The target is a DUF3577 domain-containing protein from Pseudomonadota.

Target sequence: MTATTTQNTDHFNLHVNGVGYLNRVRWVETKSNGRKAQPFLACSISALRGNSEQPDYTYFDLRVSGSEAIQMVEQLMVDVDAQRKVVLSFRIGDIYPHLYMRDIRDDRGNRTNGREPAALIKGRLLLINSISIDGENVY

Starting binder sequence: MNFYEFQEKLLAASRKIVKENPGNPDEIKHKVKQAFYSLLDETGSAGQFVPPGSPGFAEDKIYQEFKELLKKNGLSDLAEILSQ

Structure prediction before any mutation:
């Protein structure tokens, strides 16, 4: 018996689809109200944007969501750690801007008393449609 | 700039700085840190992923990842200098 009925929970489909470079795959430990919470898998994607001859990038800082995506990204950790170029076609969801203040640094790389606003886009990596490693399609 | 280009530029800059400043670990450390943060700014957002209860500035994590990158690429002595 393979009762694989996944309870579909209705979610709003705030999705971004694209192609980009996978990096910074790591397990992140969390605490909730001072208690240790279950760790989650995180990654970064440099998503290709604009003209293919002069591409620009949109950077995503992501939590990997869903057992299938987690399994795939975890298997890719070894390739990312080996400095291989991993390219995904992906679906990202639930994006939002994360605002923070970062230190302004002097010519020696030391923090000054100055700080400036910065932003990154956070979200969830929901689905991987294809994988290329060093130019070779592997999924 | 994607993260792989970031890594390649950072390694290239690190090798150049070490070559140009023989016997001067303080100057090497200074220039490598400067290159690291300058290149990090160019990525526009190598920031942190901070869920509730998770510690971490992405800059500190990326800096530690940079030291590991150096070790993997034959620059362990530089990684040692940066840890002092």
């Amino acid at each position: 018996m393979t009762a694989t009925t996944t309870q579909n929970t209705d979610h709003f489909n705030l999705h971004v689809n694209g192609v980009g470079y996978l990096n910074r795959v790591r397990w992140v430990e969390t605490k909730s109200n001072g208690r240790k919470a279950q760790p989650f898998l995180a990654c970064s994607i440099s998503a290709l944007r604009g003209n293919s001859e002069q591409p620009d990038y949109t950077y995503f800082d992501l939590r990997v969501s869903g057992s299938e995506a987690i399994q795939m990204v975890e298997q890719l950790m070894v390739d990312v750690d080996a400095q291989r170029k991993v390219v995904l076609s992906f679906r990202i969801g639930d994006i939002y801007p994360h605002l923070y203040m970062r230190d302004i640094r002097d010519d020696r790389g030391n923090r000054t008393n100055g700080r400036e606003p910065a932003a990154l886009i956070k979200g969830r990596l929901l689905l991987i449609n294809s994988i290329s490693i060093d130019g070779e399609n592997v999924y | 700039m994607n993260f792989y280009e970031f890594q390649e530029k950072l390694l290239a800059a690190s090798r150049k700085i070490v070559k140009e400043n023989p016997g001067n670990p303080d100057e090497i450390k200074h220039k490598v840190k400067q290159a690291f943060y300058s290149l990090l700014d160019e990525t526009g957002s190598a920031g942190q992923f901070v869920p509730p209860g998770s510690p971490g500035f992405a800059e500190d994590k990326i800096y530690q990842e940079f030291k590991e990158l150096l070790k993997k690429n034959g620059l362990s002595d530089l990684a040692e200098i940066l840890s002092q």

All structures and binding outcomes here are computed, and only experiments could confirm them.

## Design 1: Y37W/K72S

What happens when Y37W enlarges a ring lying against target R105 and G109, while K72S shortens a lysine grazing target D81 and Q83? The design ranks worse than the starting binder, which remains the reference. It cannot be placed reliably on the target, so the contacts offer no explanation.

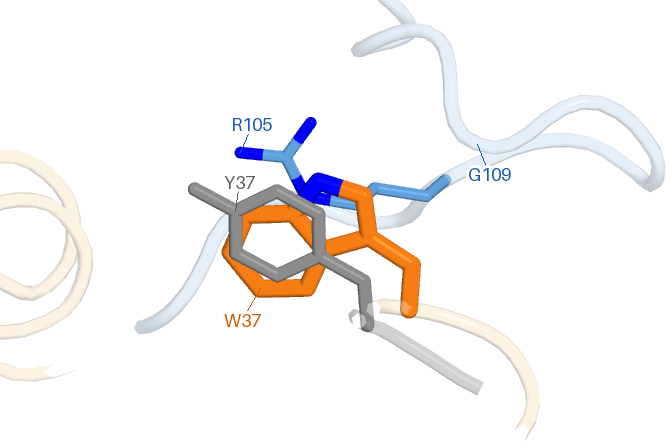
Y37W near target R105 and G109, with the old side chain gray, the new one orange and target residues blue. Dashes in these pictures mark polar contacts in a single prediction; some don't hold up in repeat predictions, and the text doesn't count them.

## Design 2: Q34K/V50D

Q34 hydrogen-bonds to the backbone of target D107, and loop residue V50 brushes target K122. What does charging both with Q34K/V50D do? The calculation favors the pair, which becomes the reference. The binder repositions, K34 rests against D107, and D50 forms salt bridges with target R24 and R26. Complementary charges may outweigh D50's proximity to the acidic target D61, though neither substitution is tested alone.

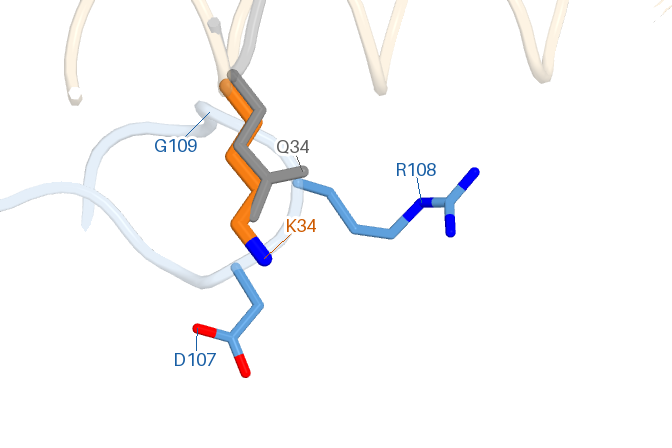
Q34K beside target D107, R108 and G109.

## Design 3: F3M/Y4H/E8K

In helix 1, F3 contacts target N23, R24 and Y59, Y4 contacts target Y21, R84 and K85, and E8 pairs with K85. How does F3M/Y4H/E8K fare? It ranks far worse, with no dependable binding arrangement. Replacing two large rings and putting a positive charge beside K85 could each contribute.

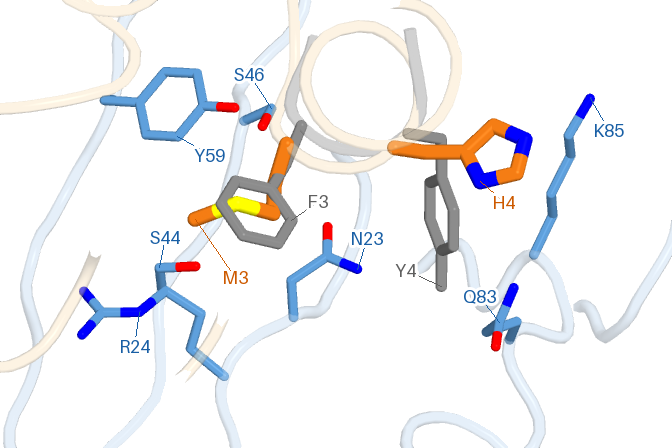
F3M and Y4H laid onto the earlier pose, near target N23, R24, Y59 and K85.

## Design 4: G53D

Does G53D matter, at a loop glycine with no lasting hold on the target? The ranking is essentially unchanged, and the reference is kept. D53 finds no partner either, which probably explains the indifference, although binder F3 loses touch with target Y59.

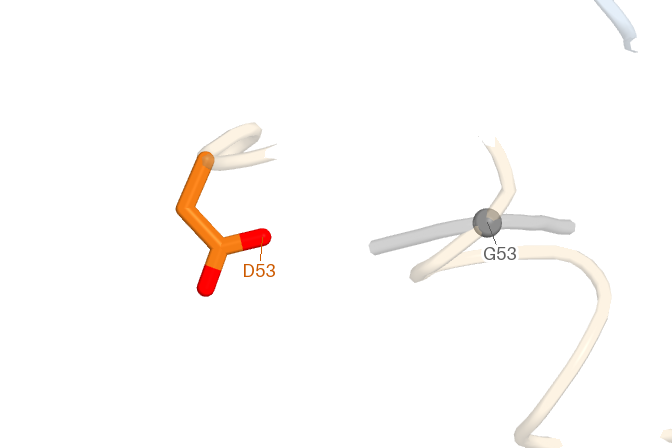
G53D with the old binder laid onto the new pose, and no target residue close enough to draw.

## Design 5: S45A

Loop residue S45 has no consistent target contact, so what comes of removing its hydroxyl with S45A? This design ranks better and is the new reference. A45 settles against target Y59, whose aromatic ring likely suits a methyl group better than a polar hydroxyl.

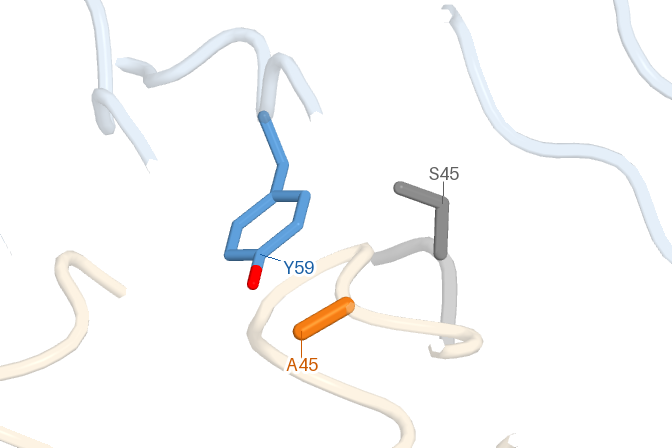
S45A beside target Y59, with the old binder laid onto the new pose.

## Design 6: D41Y/A46G

D41, in helix 2, forms a salt bridge with target R102, while A46 leans on target Y100 and hydrogen-bonds to it through its backbone. What is the effect of D41Y/A46G? The pair is favored and carried forward. Y41 lies against R102, and G46 only skims target Y100 and L120. A ring may suit the arginine's flat, charged end, and glycine may relax the loop, but their shares cannot be separated.

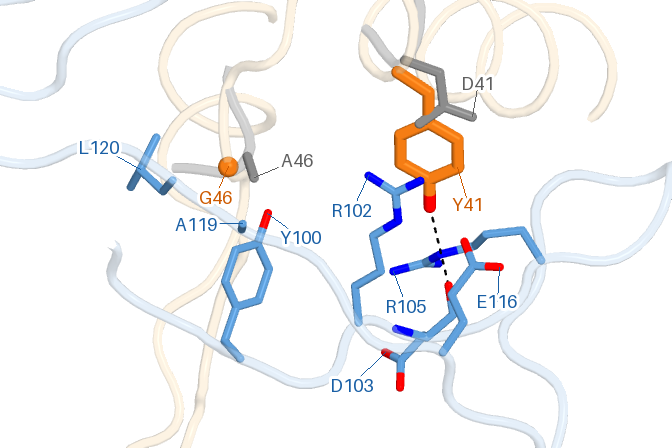
D41Y and A46G near target Y100, R102 and L120.

## Design 7: A45R/E65G/L69N

A45 touches target Y59, while in helix 3 E65 pairs with target R24 and L69 meets target Q83. Where does A45R/E65G/L69N land? Far below the reference, without a credible pose. Arginine may crowd Y59, while glycine cannot form the salt bridge and tends to loosen helices.

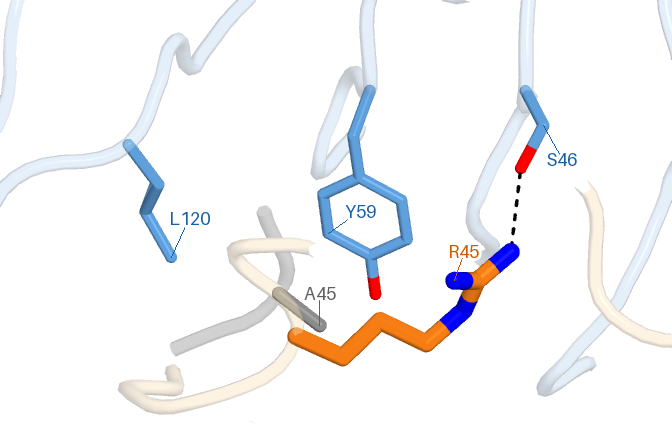
A45R near target S46, Y59 and L120.

## Design 8: Y4I

Y4 nestles among target Y21, L22, N23, R84 and K85, hydrogen-bonding to the backbones of target L22, R84 and V86. What does Y4I alone do? The calculation strongly disfavors it. I4 retains only K85, and binder Q7 and E8 lose their bonds to N23 and K85. A shorter, branched side chain apparently cannot fill the ring's place.

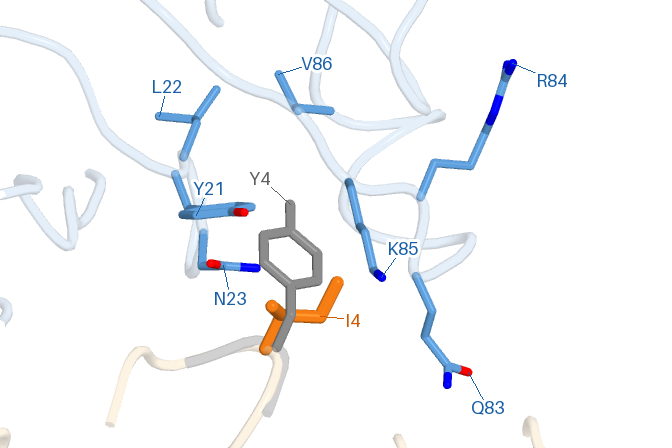
Y4I among target Y21, L22, N23, R84 and K85.

## Design 9: Q48F/E65D

What if Q48F adds a ring at a loop position now without a steady partner, while E65D shortens the acid paired with target R24? The design ranks worse. The binder moves, F48's backbone hydrogen-bonds to R24, and D65 makes no lasting contact. Binder F3 also leaves target R24, S46 and Y59. Aspartate may be too short for the salt bridge, though either substitution could drive the movement.

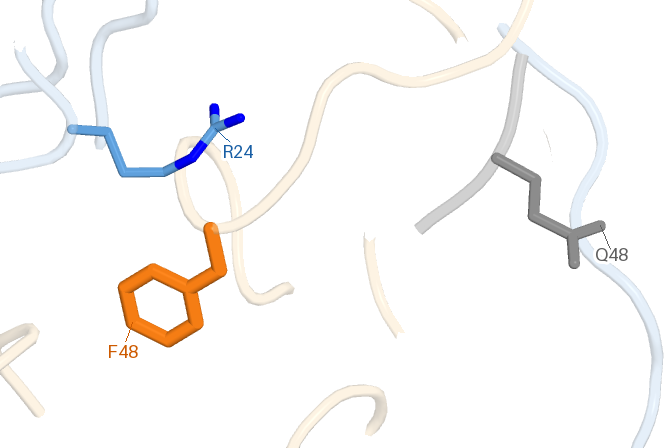
Q48F near target R24, with the old binder laid onto the new pose.

## Design 10: K33Y/I62E

K33, in helix 2, touches target G109 and hydrogen-bonds to target N110, close to the like charge of target R105. I62, in helix 3, rests on target R24. How is K33Y/I62E judged? It is heavily disfavored and yields no trustworthy complex. An acid near R24 and one less repulsion look attractive, but losing the existing fit may cost more.

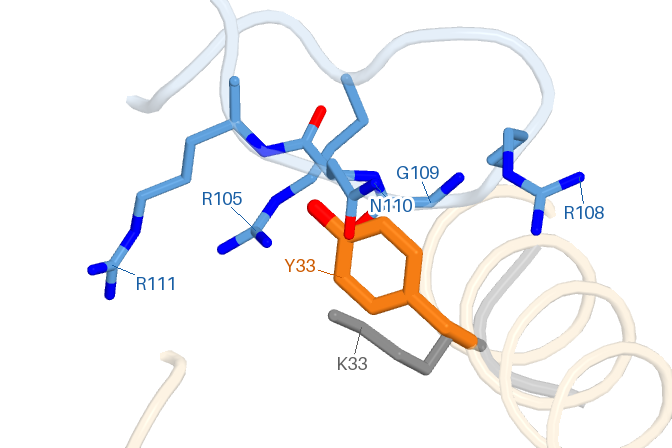
K33Y laid onto the earlier pose, near target R105, G109 and N110.

## Design 11: G47V/L69A

Loop residue G47 lightly touches target Y100, and L69 lies against target Q83. What follows when G47V/L69A enlarges one and trims the other? The design ranks far worse, and its placement is uncertain. Valine may restrict a loop that needs glycine's flexibility, while alanine offers Q83 less surface.

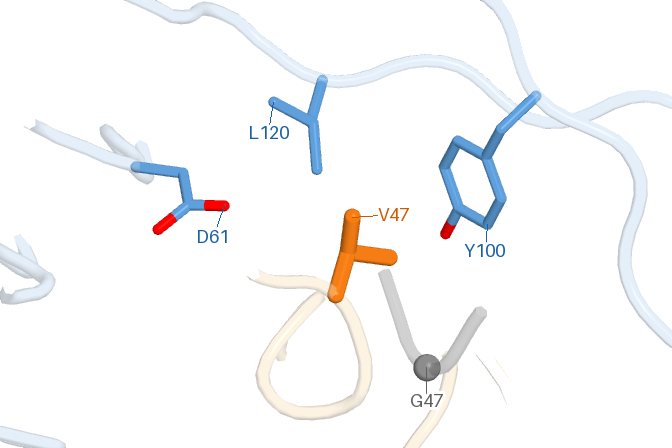
G47V near target D61, Y100 and L120.

## Design 12: Y4F/Q48F/P55E

Y4 bonds to the target backbone beside R84 and K85, while loop residues Q48 and P55 lack stable contacts. How does Y4F/Q48F/P55E compare? It ranks better and takes over as the reference. F4 loses the hydrogen bonds but stays against R84 and K85, suggesting that the ring matters more than the hydroxyl. F48 now lies against target H98 and Y100, its backbone bonded to H98 and target K122. E55 remains unengaged, while binder E59 gains a hydrogen bond to Y100. The F48 contacts are a plausible source of the gain, but design 9 shows that Q48F does not guarantee them.

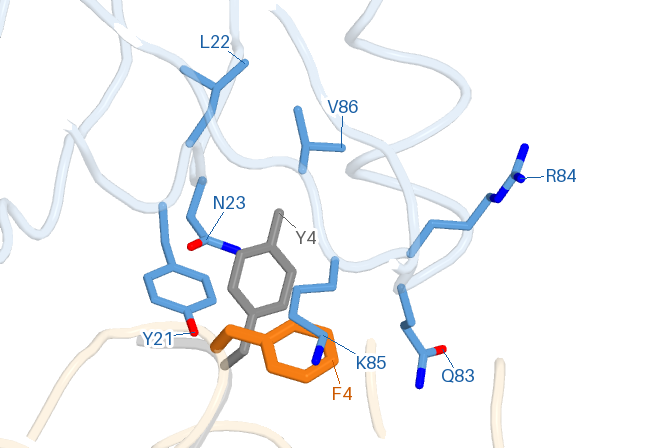
Y4F among target Y21, L22, N23, R84 and K85.

## Design 13: T43L

T43, in helix 2, makes only glancing contact with target Y59. What does the larger, nonpolar T43L bring? It ranks far worse. L43 holds no target residue, and binder H30, Y37 and F48 lose interactions with target R108, R105 and H98, respectively. The effect seems indirect, perhaps through altered packing within the binder.

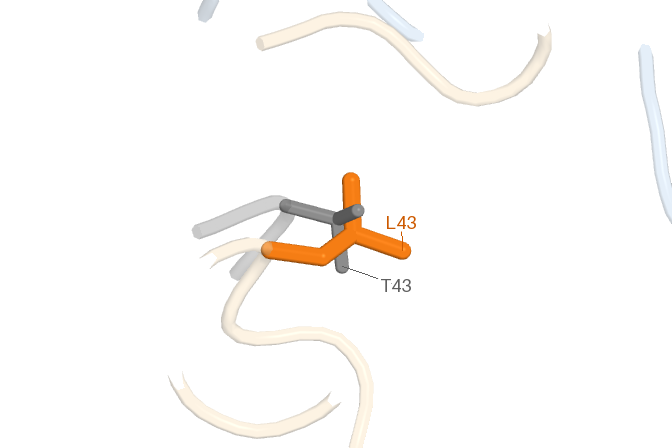
T43L, with no target residue close enough to draw.

## Design 14: Q7F/F57M

Q7, in helix 1, just reaches target N23, and loop residue F57 just reaches target M101. What does Q7F/F57M make of these marginal contacts? The calculation disfavors it by a wide margin. F7 finds no partner, and although M57 meets target Y100 and R102, binder F48 comes away from target H98 and Y100. The new contacts may be a poor trade for the old.

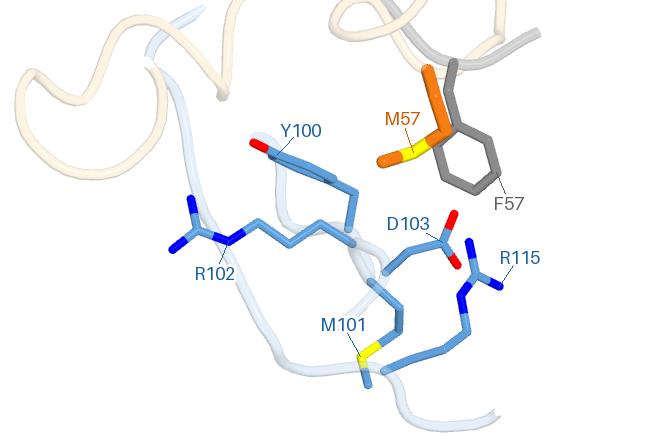
F57M near target Y100, M101 and R102.

## Design 15: M1L/E59T

The terminal M1 grazes target Y57, and E59, in helix 3, hydrogen-bonds to target Y100. What changes with M1L/E59T? The design ranks worse. L1 behaves much like methionine, but T59 no longer reaches Y100, and binder G47 and F48 lose it too. Binder F49 gains contacts with target F40, D61 and L62, yet these apparently do not compensate.

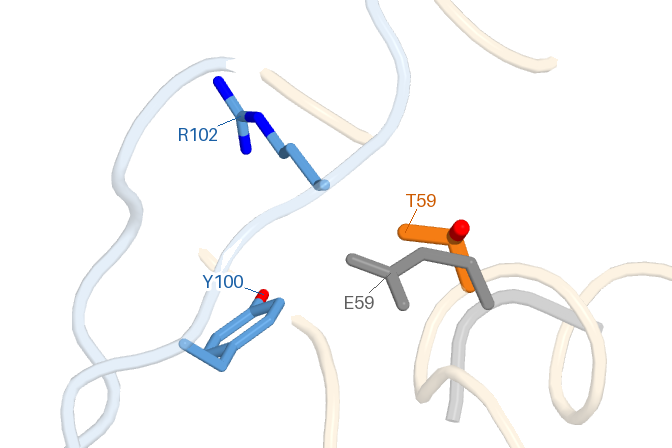
E59T near target Y100 and R102.

## Design 16: D50T/I62V

D50 now forms a salt bridge with target K122, and I62 sits against target R24. How does D50T/I62V perform? It is disfavored. The binder sits differently, with T50 only brushing R24 and V62 out of contact, and binder F3 also loses R24. Both the missing charge and the shorter nonpolar side chain could be responsible.

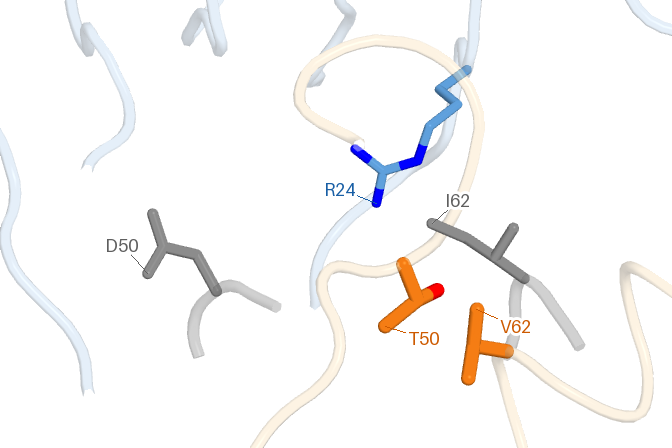
D50T and I62V near target R24, with the old binder laid onto the new pose.

## Design 17: F3L/K33H

F3 spans target N23, R24 and Y59, while K33 meets target G109 and N110. What is the verdict on F3L/K33H? It ranks far worse. In the altered pose, L3 keeps only a faint contact with N23, while H33 hydrogen-bonds to the backbone of G109 instead of to N110. Leucine probably covers too little of the ring's footprint, though K33H may add to the loss.

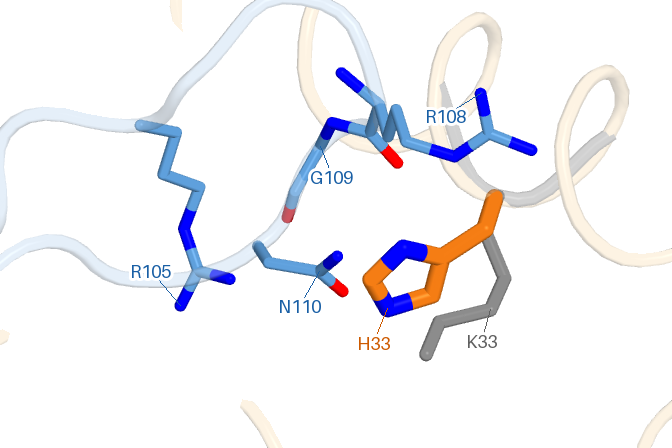
K33H near target R105, G109 and N110, with the old binder laid onto the new pose.

## Design 18: G47I/E55V

G47 hydrogen-bonds through its backbone to target Y100, and E55 has no regular partner. What happens when G47I/E55V makes both loop positions hydrophobic? The design is strongly disfavored. I47 meets target Y59 instead, V55 stays unengaged, and binder F48 and E59 both lose Y100. As in design 11, a branched residue at 47 may distort the loop, but neither design isolates it.

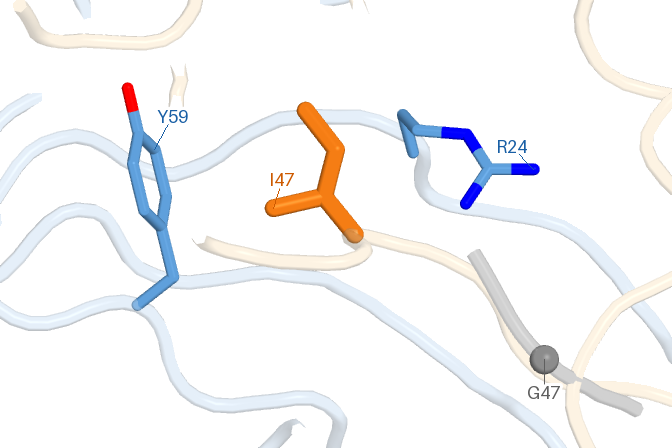
G47I near target R24 and Y59, with the old binder laid onto the new pose.

## Design 19: F3Q

How does the polar F3Q compare with the ring that contacts target N23, R24 and Y59? It ranks far worse, so the reference stands. Q3 keeps N23 and hydrogen-bonds to the backbone of target L22, but the binder shifts, pulling A45 from target Y59 and F48 from target H98 and Y100. Together with F3M and F3L, this suggests that the ring helps position the whole binder.

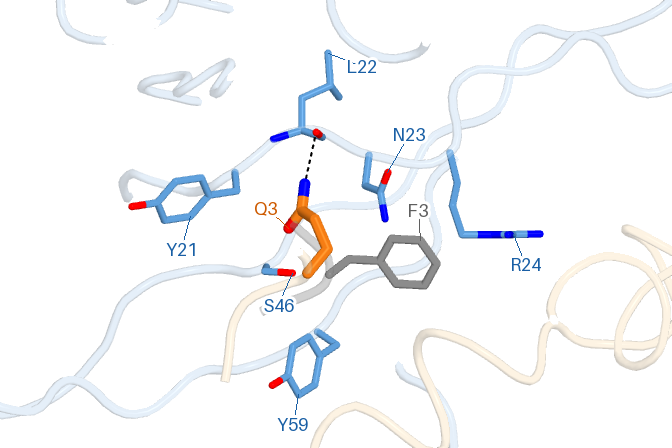
F3Q among target L22, N23, R24 and Y59.

## What this target wants

The best overall is design 12, which ranks far better than the start and has a confidently predicted interface. It carries Y4F, Q34K, D41Y, S45A, A46G, Q48F, V50D and P55E.

Final binder sequence: MNFFEFQEKLLAASRKIVKENPGNPDEIKHKVKKAFYSLLYETGAGGFFDPPGSEGFAEDKIYQEFKELLKKNGLSDLAEILSQ

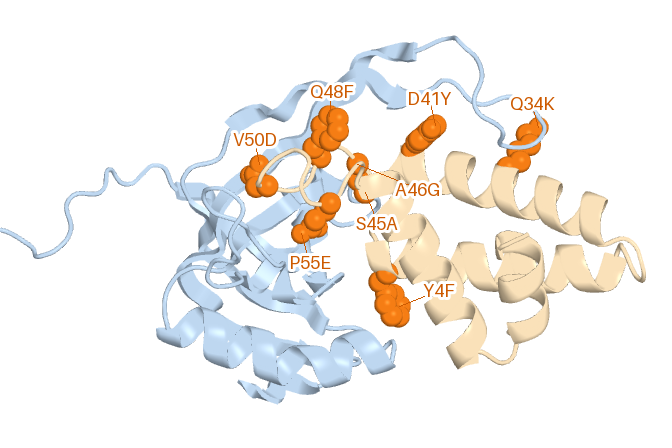
The final complex, with the target pale blue, the binder pale orange and side chains that differ from the start as orange spheres.

The predictions favor large aromatic rings at binder positions 3 and 4, the first against target N23, R24 and Y59, the second against target R84 and K85. They also favor alanine at 45 beside target Y59. These preferences have the clearest support, from single substitutions.

Evidence elsewhere comes mostly from combined changes. In the binder's loop, the calculation favors glycines at 46 and 47, phenylalanine at 48 against target H98 and Y100, and aspartate at 50 near target K122. In helix 2, it favors lysines at 33 and 34 along the target's D107–N110 loop, and tyrosines at 37 and 41 against target R105 and R102. In helix 3, it favors glutamates at 59 and 65, long enough to reach target Y100 and R24, with nonpolar I62 and L69 against target R24 and Q83.

The predictions argue against removing the helix 1 rings, putting branched side chains at 47 and shortening the contact residues of helix 3. They also disfavor leucine at 43, a reminder that a position can matter even when it hardly meets the target.